# Mutating a minibinder against a fish family 2 GPCR domain

The target is a G-protein coupled receptor family 2 profile 1 domain-containing protein from Percomorphaceae, a large group of bony fishes, and the sequence used may be just one domain. The binding site runs along a largely hydrophobic N-terminal helix and onto neighboring loops rich in aromatic residues.

Target sequence: MSHVVKIQFVCAVIIFMLQNLKILENEYKCRLKMNQDPPYNKSGLYCSRNWDGWLCWDDTPARTYASQSCPRYYFDLEPTEKATKYCGEDGQWFVHPNSSTTWTNYTLCGINFKDKLRVMST

Starting binder, 84 residues in four helices: DLFERLYREFERSGGNPAAIQRIIMRLAGVSEEDIERAERVRAKARKKYRKVGREAARSGRMNPREWLLEYLLIAKETVLEDAQ

Predicted starting complex, target first:
């Protein structure tokens, strides 16, 4: 029992390390893409491309909810759900009042199908 | 080597923690019965993590790395609870 518990702790640490390595890899890919992508070529205000710590967001027109699949590899997120990020009318990404930093809505990424149906039906 | 095997499996499985845990536990000679119990413990931890993560994400209070650290702590706590 104690031996098996120790092995379970080692597994948890190794999984954590693998997840962090994947975040670093995805950040590198995002910064490379942002450097290689052409300048925004449409008229009007927009929010600049951005790495938010988990996902890479493209240049996005003002007054738009950008959307993409929840991230993979970071633990049991729902890859069929969407993360969203709002670009405001002033061409600035939404800033959460609690943190005073730009914020991406990952709340649906932690919801499985049963939880989503229960929330919606009540 | 072992690290490369685990990293390849992590990528192949889409970051599935259970796949990694099973490989390590089999290599350590853990019985299939105890591996299955450990998988059930991980499933319990997953539920706790999702609740905490949803609340933190909604509130804007947790960055991604803190989110992963919280999962690690919840996983360890859940293992200890089951061992009692």
């Amino acid at each position: 029992m104690s031996h098996v518990v120790k092995i379970q702790f080692v597994c948890a640490v190794i999984i954590f390390m693998l997840q962090n390595l994947k975040i670093l890899e995805n950040e590198y890919k995002c910064r490379l893409k942002m450097n290689q992508d052409p300048p925004y070529n449409k008229s009007g205000l927009y929010c600049s491309r951005n790495w938010d710590g988990w996902l890479c967001w493209d240049d996005t027109p003002a007054r738009t909810y950008a959307s993409q699949s929840c991230p993979r590899y970071y633990f049991d997120l729902e890859p069929t759900e969407k993360a969203t990020k709002y670009c405001g009318e002033d061409g600035q990404w939404f800033v959460h009042p609690n943190s005073s930093t730009t914020w991406t809505n990952y709340t649906l990424c932690g919801i499985n199908f049963k939880d989503k149906l229960r929330v919606m039906s009540t | 080597d072992l690290f490369e095997r685990l990293y390849r499996e992590f990528e192949r499985s889409g970051g599935n923690p259970a796949a990694i845990q099973r490989i390590i536990m089999r290599l350590a000679g853990v019985s299939e019965e105890d591996i299955e119990r450990a998988e059930r413990v991980r499933a319990k931890a997953r539920k706790k993590y999702r609740k905490v993560g949803r609340e933190a994400a909604r509130s804007g209070r947790m960055n991604p790395r803190e989110w992963l650290l919280e999962y690690l702590l919840i996983a360890k706590e859940t293992v200890l609870e089951d061992a009692q």

Nothing was measured in a lab: every structure and outcome here was computed. Each design added mutations to the parent sequence, meaning the best one so far. Numbered positions belong to the binder, while residues written like W54 belong to the target.

## V to Y at position 30, R to N at position 50

The loop valine at position 30 grazed V4 and I7, and the helix 3 arginine formed a salt bridge with E78. Following both mutations, the modelled complex was about equally stable, so the parent stayed. Tyrosine hydrogen-bonded to H3, and asparagine to the G110 backbone. These bonds may have offset the lost bridge, or the bridge may have mattered little.

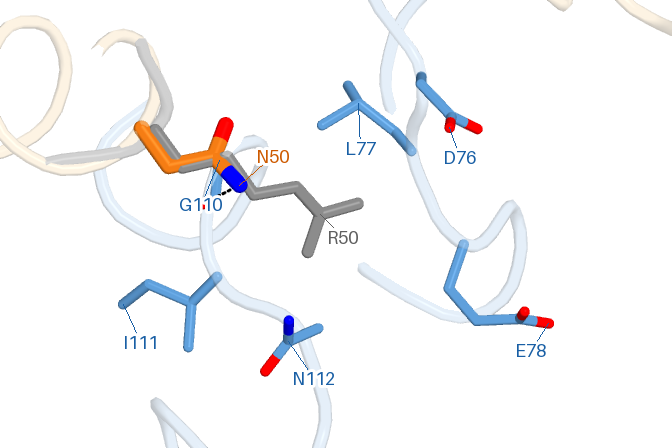
R to N at position 50 near E78, G110 and N112, with the old side chain gray, the new one orange and target residues blue. Throughout, dashed lines are the polar contacts of just the one model drawn; only those that persist from model to model count as bonds in the text.

## G to M at position 14, P to R at position 17

The loop glycine made a backbone hydrogen bond with Y73, and the helix 2 proline lay against I15 and F75. Benchmarked against the parent, this design ranked about equally for predicted binding and was set aside. Methionine traded the backbone bond for packing on R72 and Y73, while arginine bonded to the Y74 backbone, apparently an even exchange.

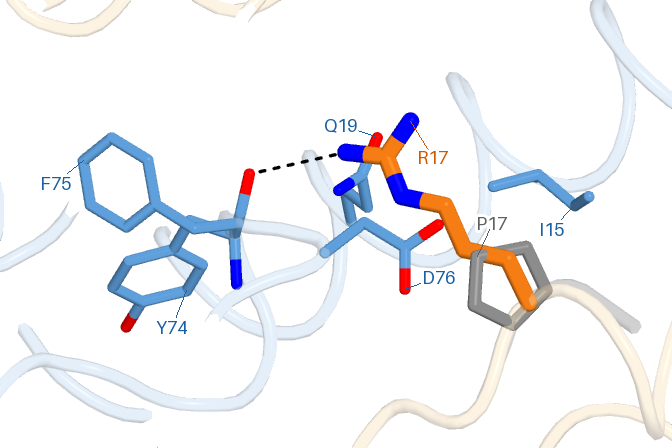
P to R at position 17, with I15, Y74, F75 and D76.

## I to F at position 20, A to S at position 57

The helix 2 isoleucine rested on I15 and L18. The helix 3 alanine touched T107 and bonded to W103 through its backbone. Grafting these mutations onto the parent loosened its predicted grip. Phenylalanine additionally reached I14 and serine added hydrogen bonds to T107, so the contacts did not explain the decline.

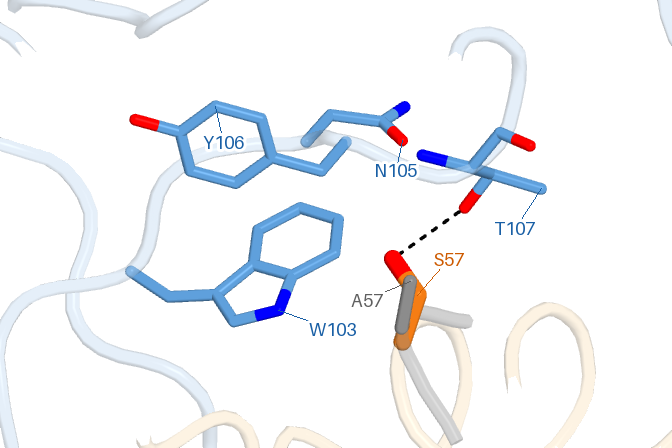
A to S at position 57, with W103, Y106 and T107.

## R to Y at position 42, R to V at 54, P to F at 64, L to Y at 68

Both helix 3 arginines skimmed the target. On helix 4, proline met G53 and W54, and leucine nestled among F16, Q19, I23 and Y74. The design was predicted to lose a great deal of affinity. The first three replacements added packing, but tyrosine at position 68 lost I23 and Y74. Two new rings may have crowded helix 4, though no mutation was isolated.

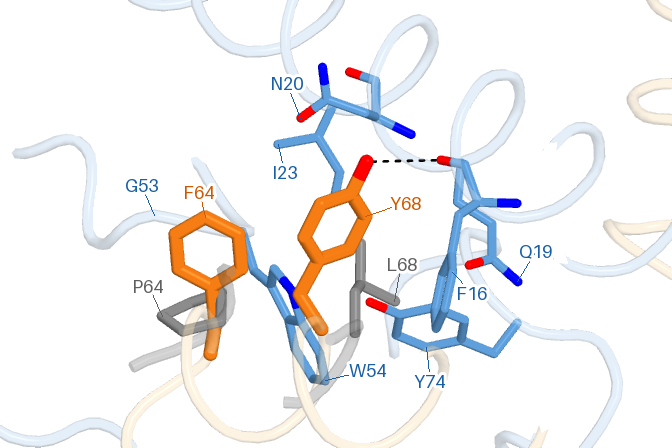
L to Y at position 68 and P to F at position 64, with F16, Q19, I23 and W54.

## L to Y at position 6, M to Q at 25, R to Y at 37, L to F at 72

Positions 6 and 25 brushed the target helix, position 37 had no lasting contact, and leucine at position 72 sat against A12, V13 and F16. With these mutations, the complex was predicted to be far less stable. No reliable binding arrangement emerged, leaving no new contacts to read. Phenylalanine may have been too bulky at position 72, but any of the four could have contributed.

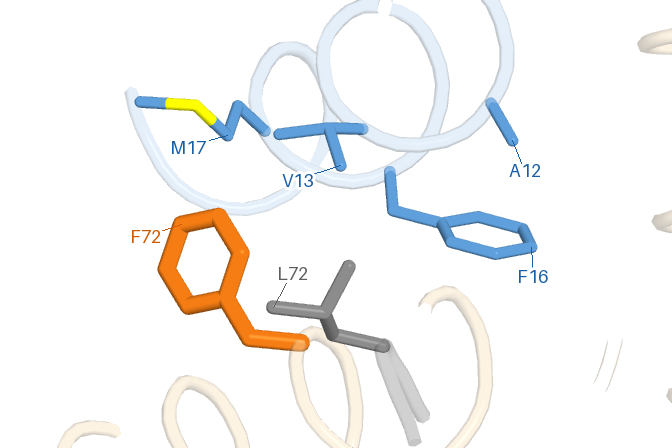
L to F at position 72, with A12, V13, F16 and M17.

## E to Q at position 11, G to F at position 53

The helix 1 glutamate paired with K22 but sat near the like-charged E25. The helix 3 glycine made no consistent contact. This design ranked above the parent for predicted binding and replaced it. Glutamine hydrogen-bonded to E25, and phenylalanine settled against W54, L77 and Y106. Relieving repulsion and covering an aromatic patch could both have helped.

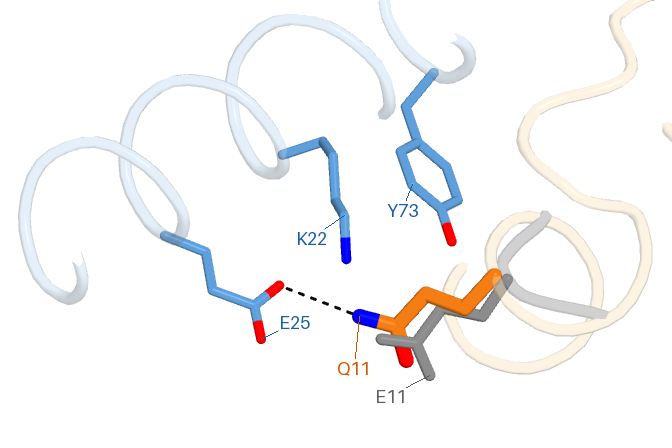
E to Q at position 11, with K22, E25 and Y73.

## Y to M at position 49, L to A at position 68

The helix 3 tyrosine leaned on F75, and the leucine touched F16, Q19, N20, I23 and F75. Adding these mutations weakened the predicted grip. Methionine kept F75, whereas alanine reached only F16 and Y74. A lone methyl group probably left this hollow underfilled.

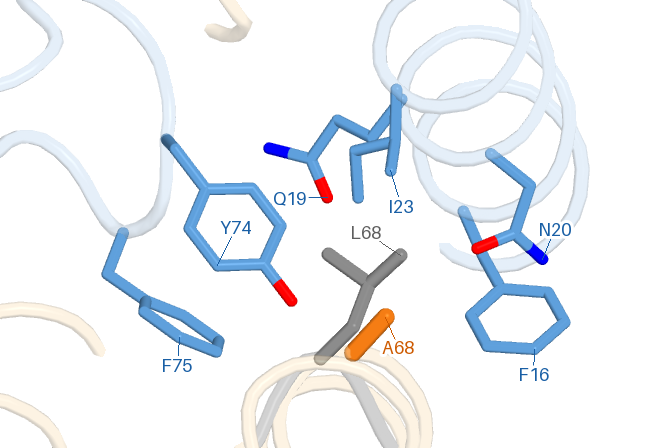
L to A at position 68, with F16, Q19, N20, I23 and Y74.

## Q to D at position 11, V to Y at position 30

Glutamine bonded to E25, and valine touched I7. The design was expected to keep roughly the parent's affinity and was not adopted. Aspartate formed a salt bridge with K22, and tyrosine again engaged H3 without evident benefit. Tolerance of an acid here hinted that phenylalanine at position 53 had driven the earlier gain.

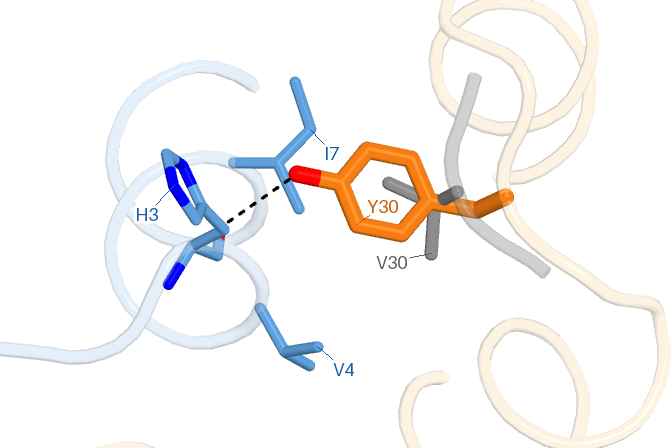
V to Y at position 30, with H3, V4 and I7.

## F to V at position 3, F to A at position 10

On helix 1, the ring at position 3 covered M17, L18 and L21, and the ring at position 10 covered L18, Q19 and Y73. After both mutations, the modelled complex was less stable. Valine lost regular contact and alanine met only Y74, so reduced hydrophobic burial was the likely cost.

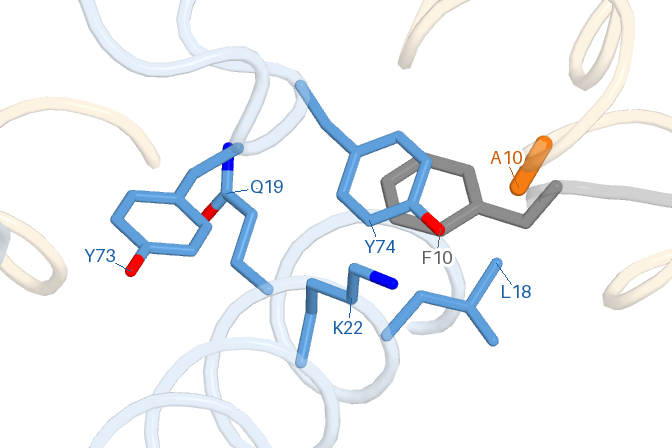
F to A at position 10, with L18, Q19, Y73 and Y74.

## L to I at position 6, P to I at position 64

Leucine lightly touched I14 and L18, while proline sat against G53 and W54. Compared with the parent, this design ranked lower for predicted binding. Both isoleucines kept those partners, although position 3 came away from the target. Proline's rigidity may have suited the start of helix 4, but the contacts gave no clear answer.

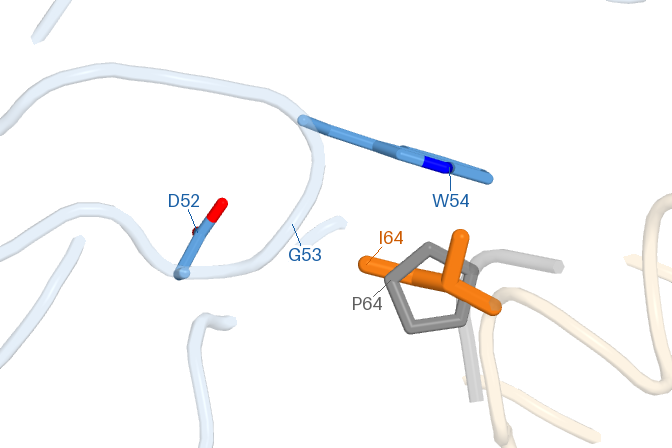
P to I at position 64, with D52, G53 and W54.

## A to R at position 43, L to N at position 68

The helix 3 alanine had no regular partner, and the leucine occupied its hollow beside F16. Grafting in these mutations left the predicted grip about unchanged, and the parent stood. Arginine found no partner either, but asparagine hydrogen-bonded to N20 and W54. Those bonds, impossible for an alanine side chain, may have compensated for lost packing.

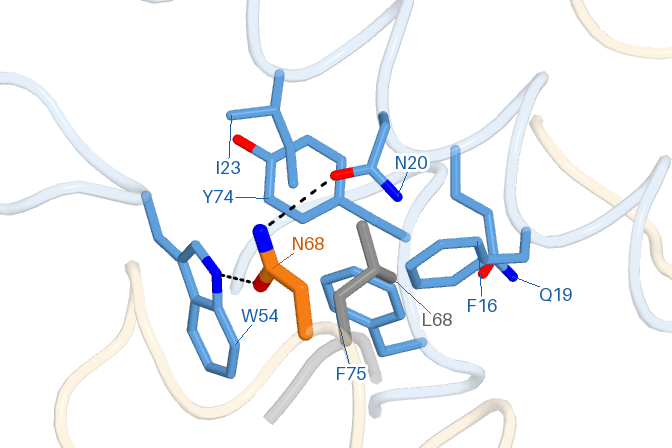
L to N at position 68, with F16, N20, W54 and F75.

## Y to M at position 49, R to Y at 65, W to Q at 67, Y to F at 71

Position 49 touched F75. On helix 4, arginine had no persistent contact, tryptophan met W54 and F75, and tyrosine met Q19 and F75 and hydrogen-bonded to D76. The design was predicted to gain affinity and became the parent. The new tyrosine at position 65 lay across N20, I23 and L24, while the other three positions made less contact than before. Covering more of the target helix was a plausible cause, though credit belonged to the set.

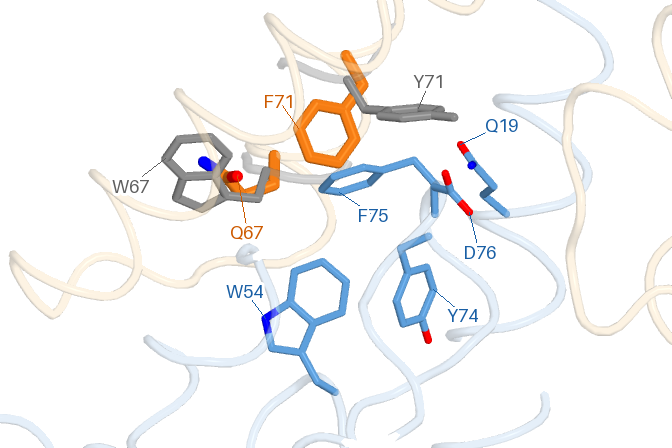
Y to F at position 71 and W to Q at position 67, with W54, F75 and D76.

## Y to F at position 7, R to G at 54, M to L at 62, L to I at 68

The helix 1 tyrosine hydrogen-bonded to E25, and arginine formed a salt bridge with D115. The loop methionine made a backbone bond to W54, and leucine filled its hollow. These mutations left the modelled complex far less stable. All three polar links vanished, and isoleucine lost Q19 and N20. The losses probably added up, and glycine may also have weakened helix 3.

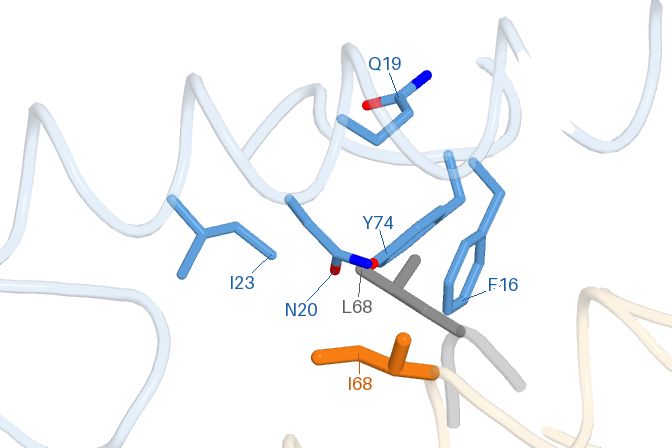
L to I at position 68, with F16, Q19, N20, I23 and Y74.

## F to L at position 3, Q to W at position 11

Phenylalanine covered M17, L18 and L21, while glutamine now only skimmed K22, E25 and Y73. This design ranked level with the parent for predicted binding and was not kept. Leucine lost contact and tryptophan lay against K22. Unless tryptophan compensated, position 3 seemed dispensable, pointing to position 10 in the earlier loss of both rings.

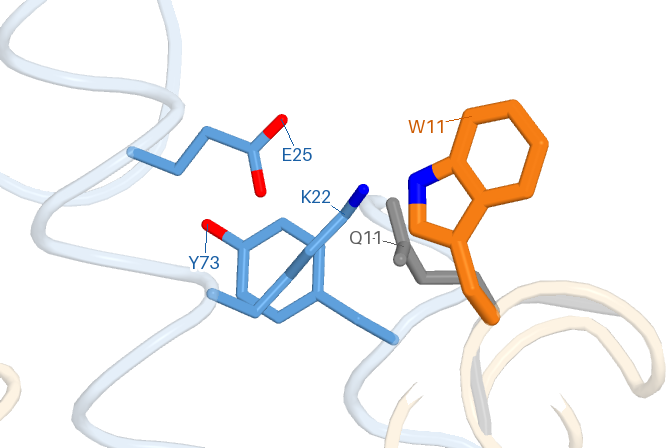
Q to W at position 11, with K22, E25 and Y73.

## L to W at position 6, Y to E at 7, A to T at 57, R to L at 58

Leucine grazed I14 and L18, and tyrosine spanned L18, L21, K22 and E25. Positions 57 and 58 made backbone bonds to W103 and H96. Together, the mutations greatly loosened the predicted grip. The binder shifted: tryptophan found no partner, glutamate paired with K114, and threonine and leucine met Y28. Placing an acid near E25 while disturbing the loop contacts may have dislodged it.

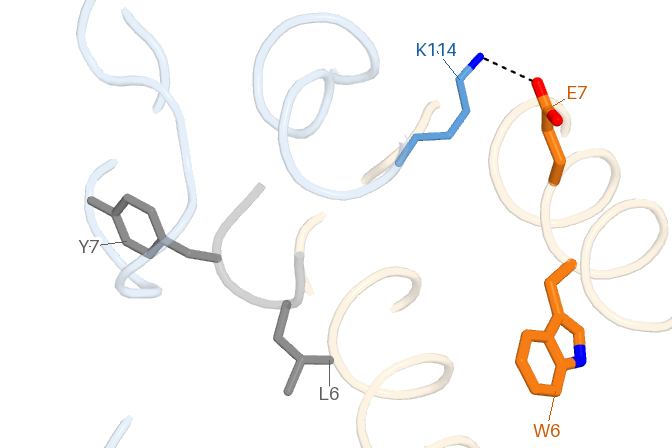
Y to E at position 7 and L to W at position 6, with K114 and the old binder overlaid on the new pose.

## R to K at position 42, L to I at position 72

Arginine brushed I15, and leucine rested on A12, V13 and F16. The design was predicted to lose affinity. Both replacements kept their partners, but contacts slipped at positions 3, 7 and 64. Isoleucine, which branches closer to the backbone, may have seated helix 4 less well.

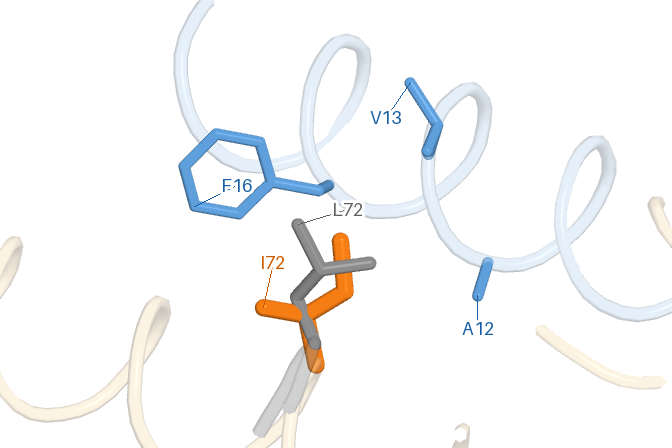
L to I at position 72, with A12, V13 and F16.

## Q to Y at position 21, A to Y at position 83

The helix 2 glutamine touched C11, and the helix 4 alanine just reached V5. Following these mutations, the modelled complex was about as stable as before, so the parent remained. The tyrosines added packing on I15 and V5, perhaps offset by contacts lost at positions 3 and 7.

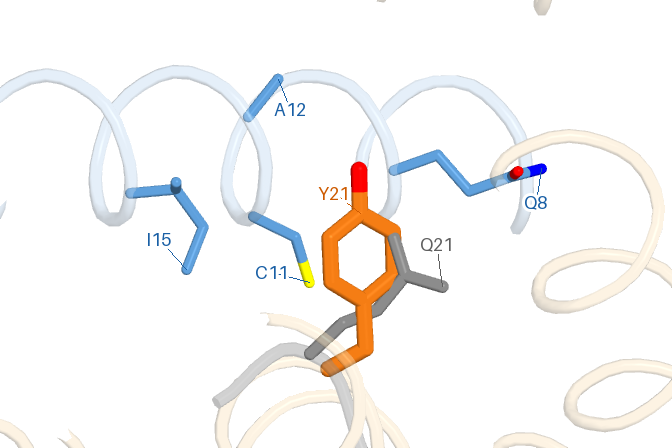
Q to Y at position 21, with Q8, C11, A12 and I15.

## The best design

The best design carried glutamine at position 11, methionine at 49, phenylalanine at 53 and 71, tyrosine at 65 and glutamine at 67. It outranked the start for predicted binding, with a confidently modelled interface.

Final sequence: DLFERLYREFQRSGGNPAAIQRIIMRLAGVSEEDIERAERVRAKARKKMRKVFREAARSGRMNPYEQLLEFLLIAKETVLEDAQ

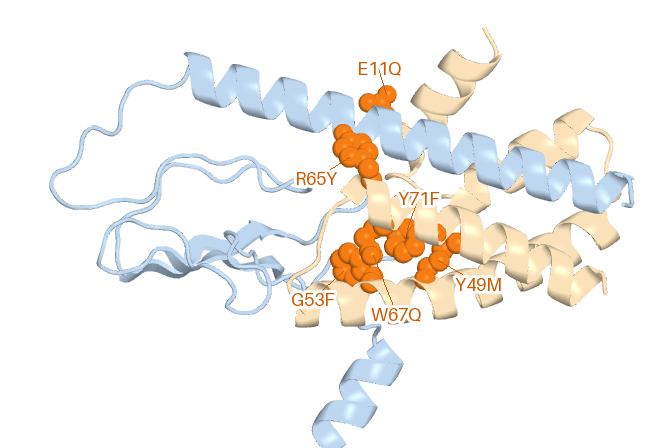
The whole final complex, with the target pale blue, the binder pale orange and side chains that differ from the start as orange spheres.

## What this target wants

The predictions favored broad hydrophobic coverage of the target helix: tyrosine at position 7, phenylalanine at 10, isoleucine at 20, tyrosine at 65 and leucine at 68 and 72. Position 68 also tolerated a hydrogen-bonding asparagine. Against the target loops, they favored phenylalanine at position 53 beside W54 and Y106, arginine at 54 near D115, alanine at 57 and proline at 64. Positions 11 and 30 appeared permissive.

Since mutations always came in groups, each preference is an inference. Still, the predictions argued against removing the ring at position 10, placing an acid at 7, using alanine at 68, or putting aromatics or isoleucine at 64, 68 or 72. Extra contacts alone did not ensure better predicted binding, but both gains included a new aromatic side chain where the binder had made no lasting contact.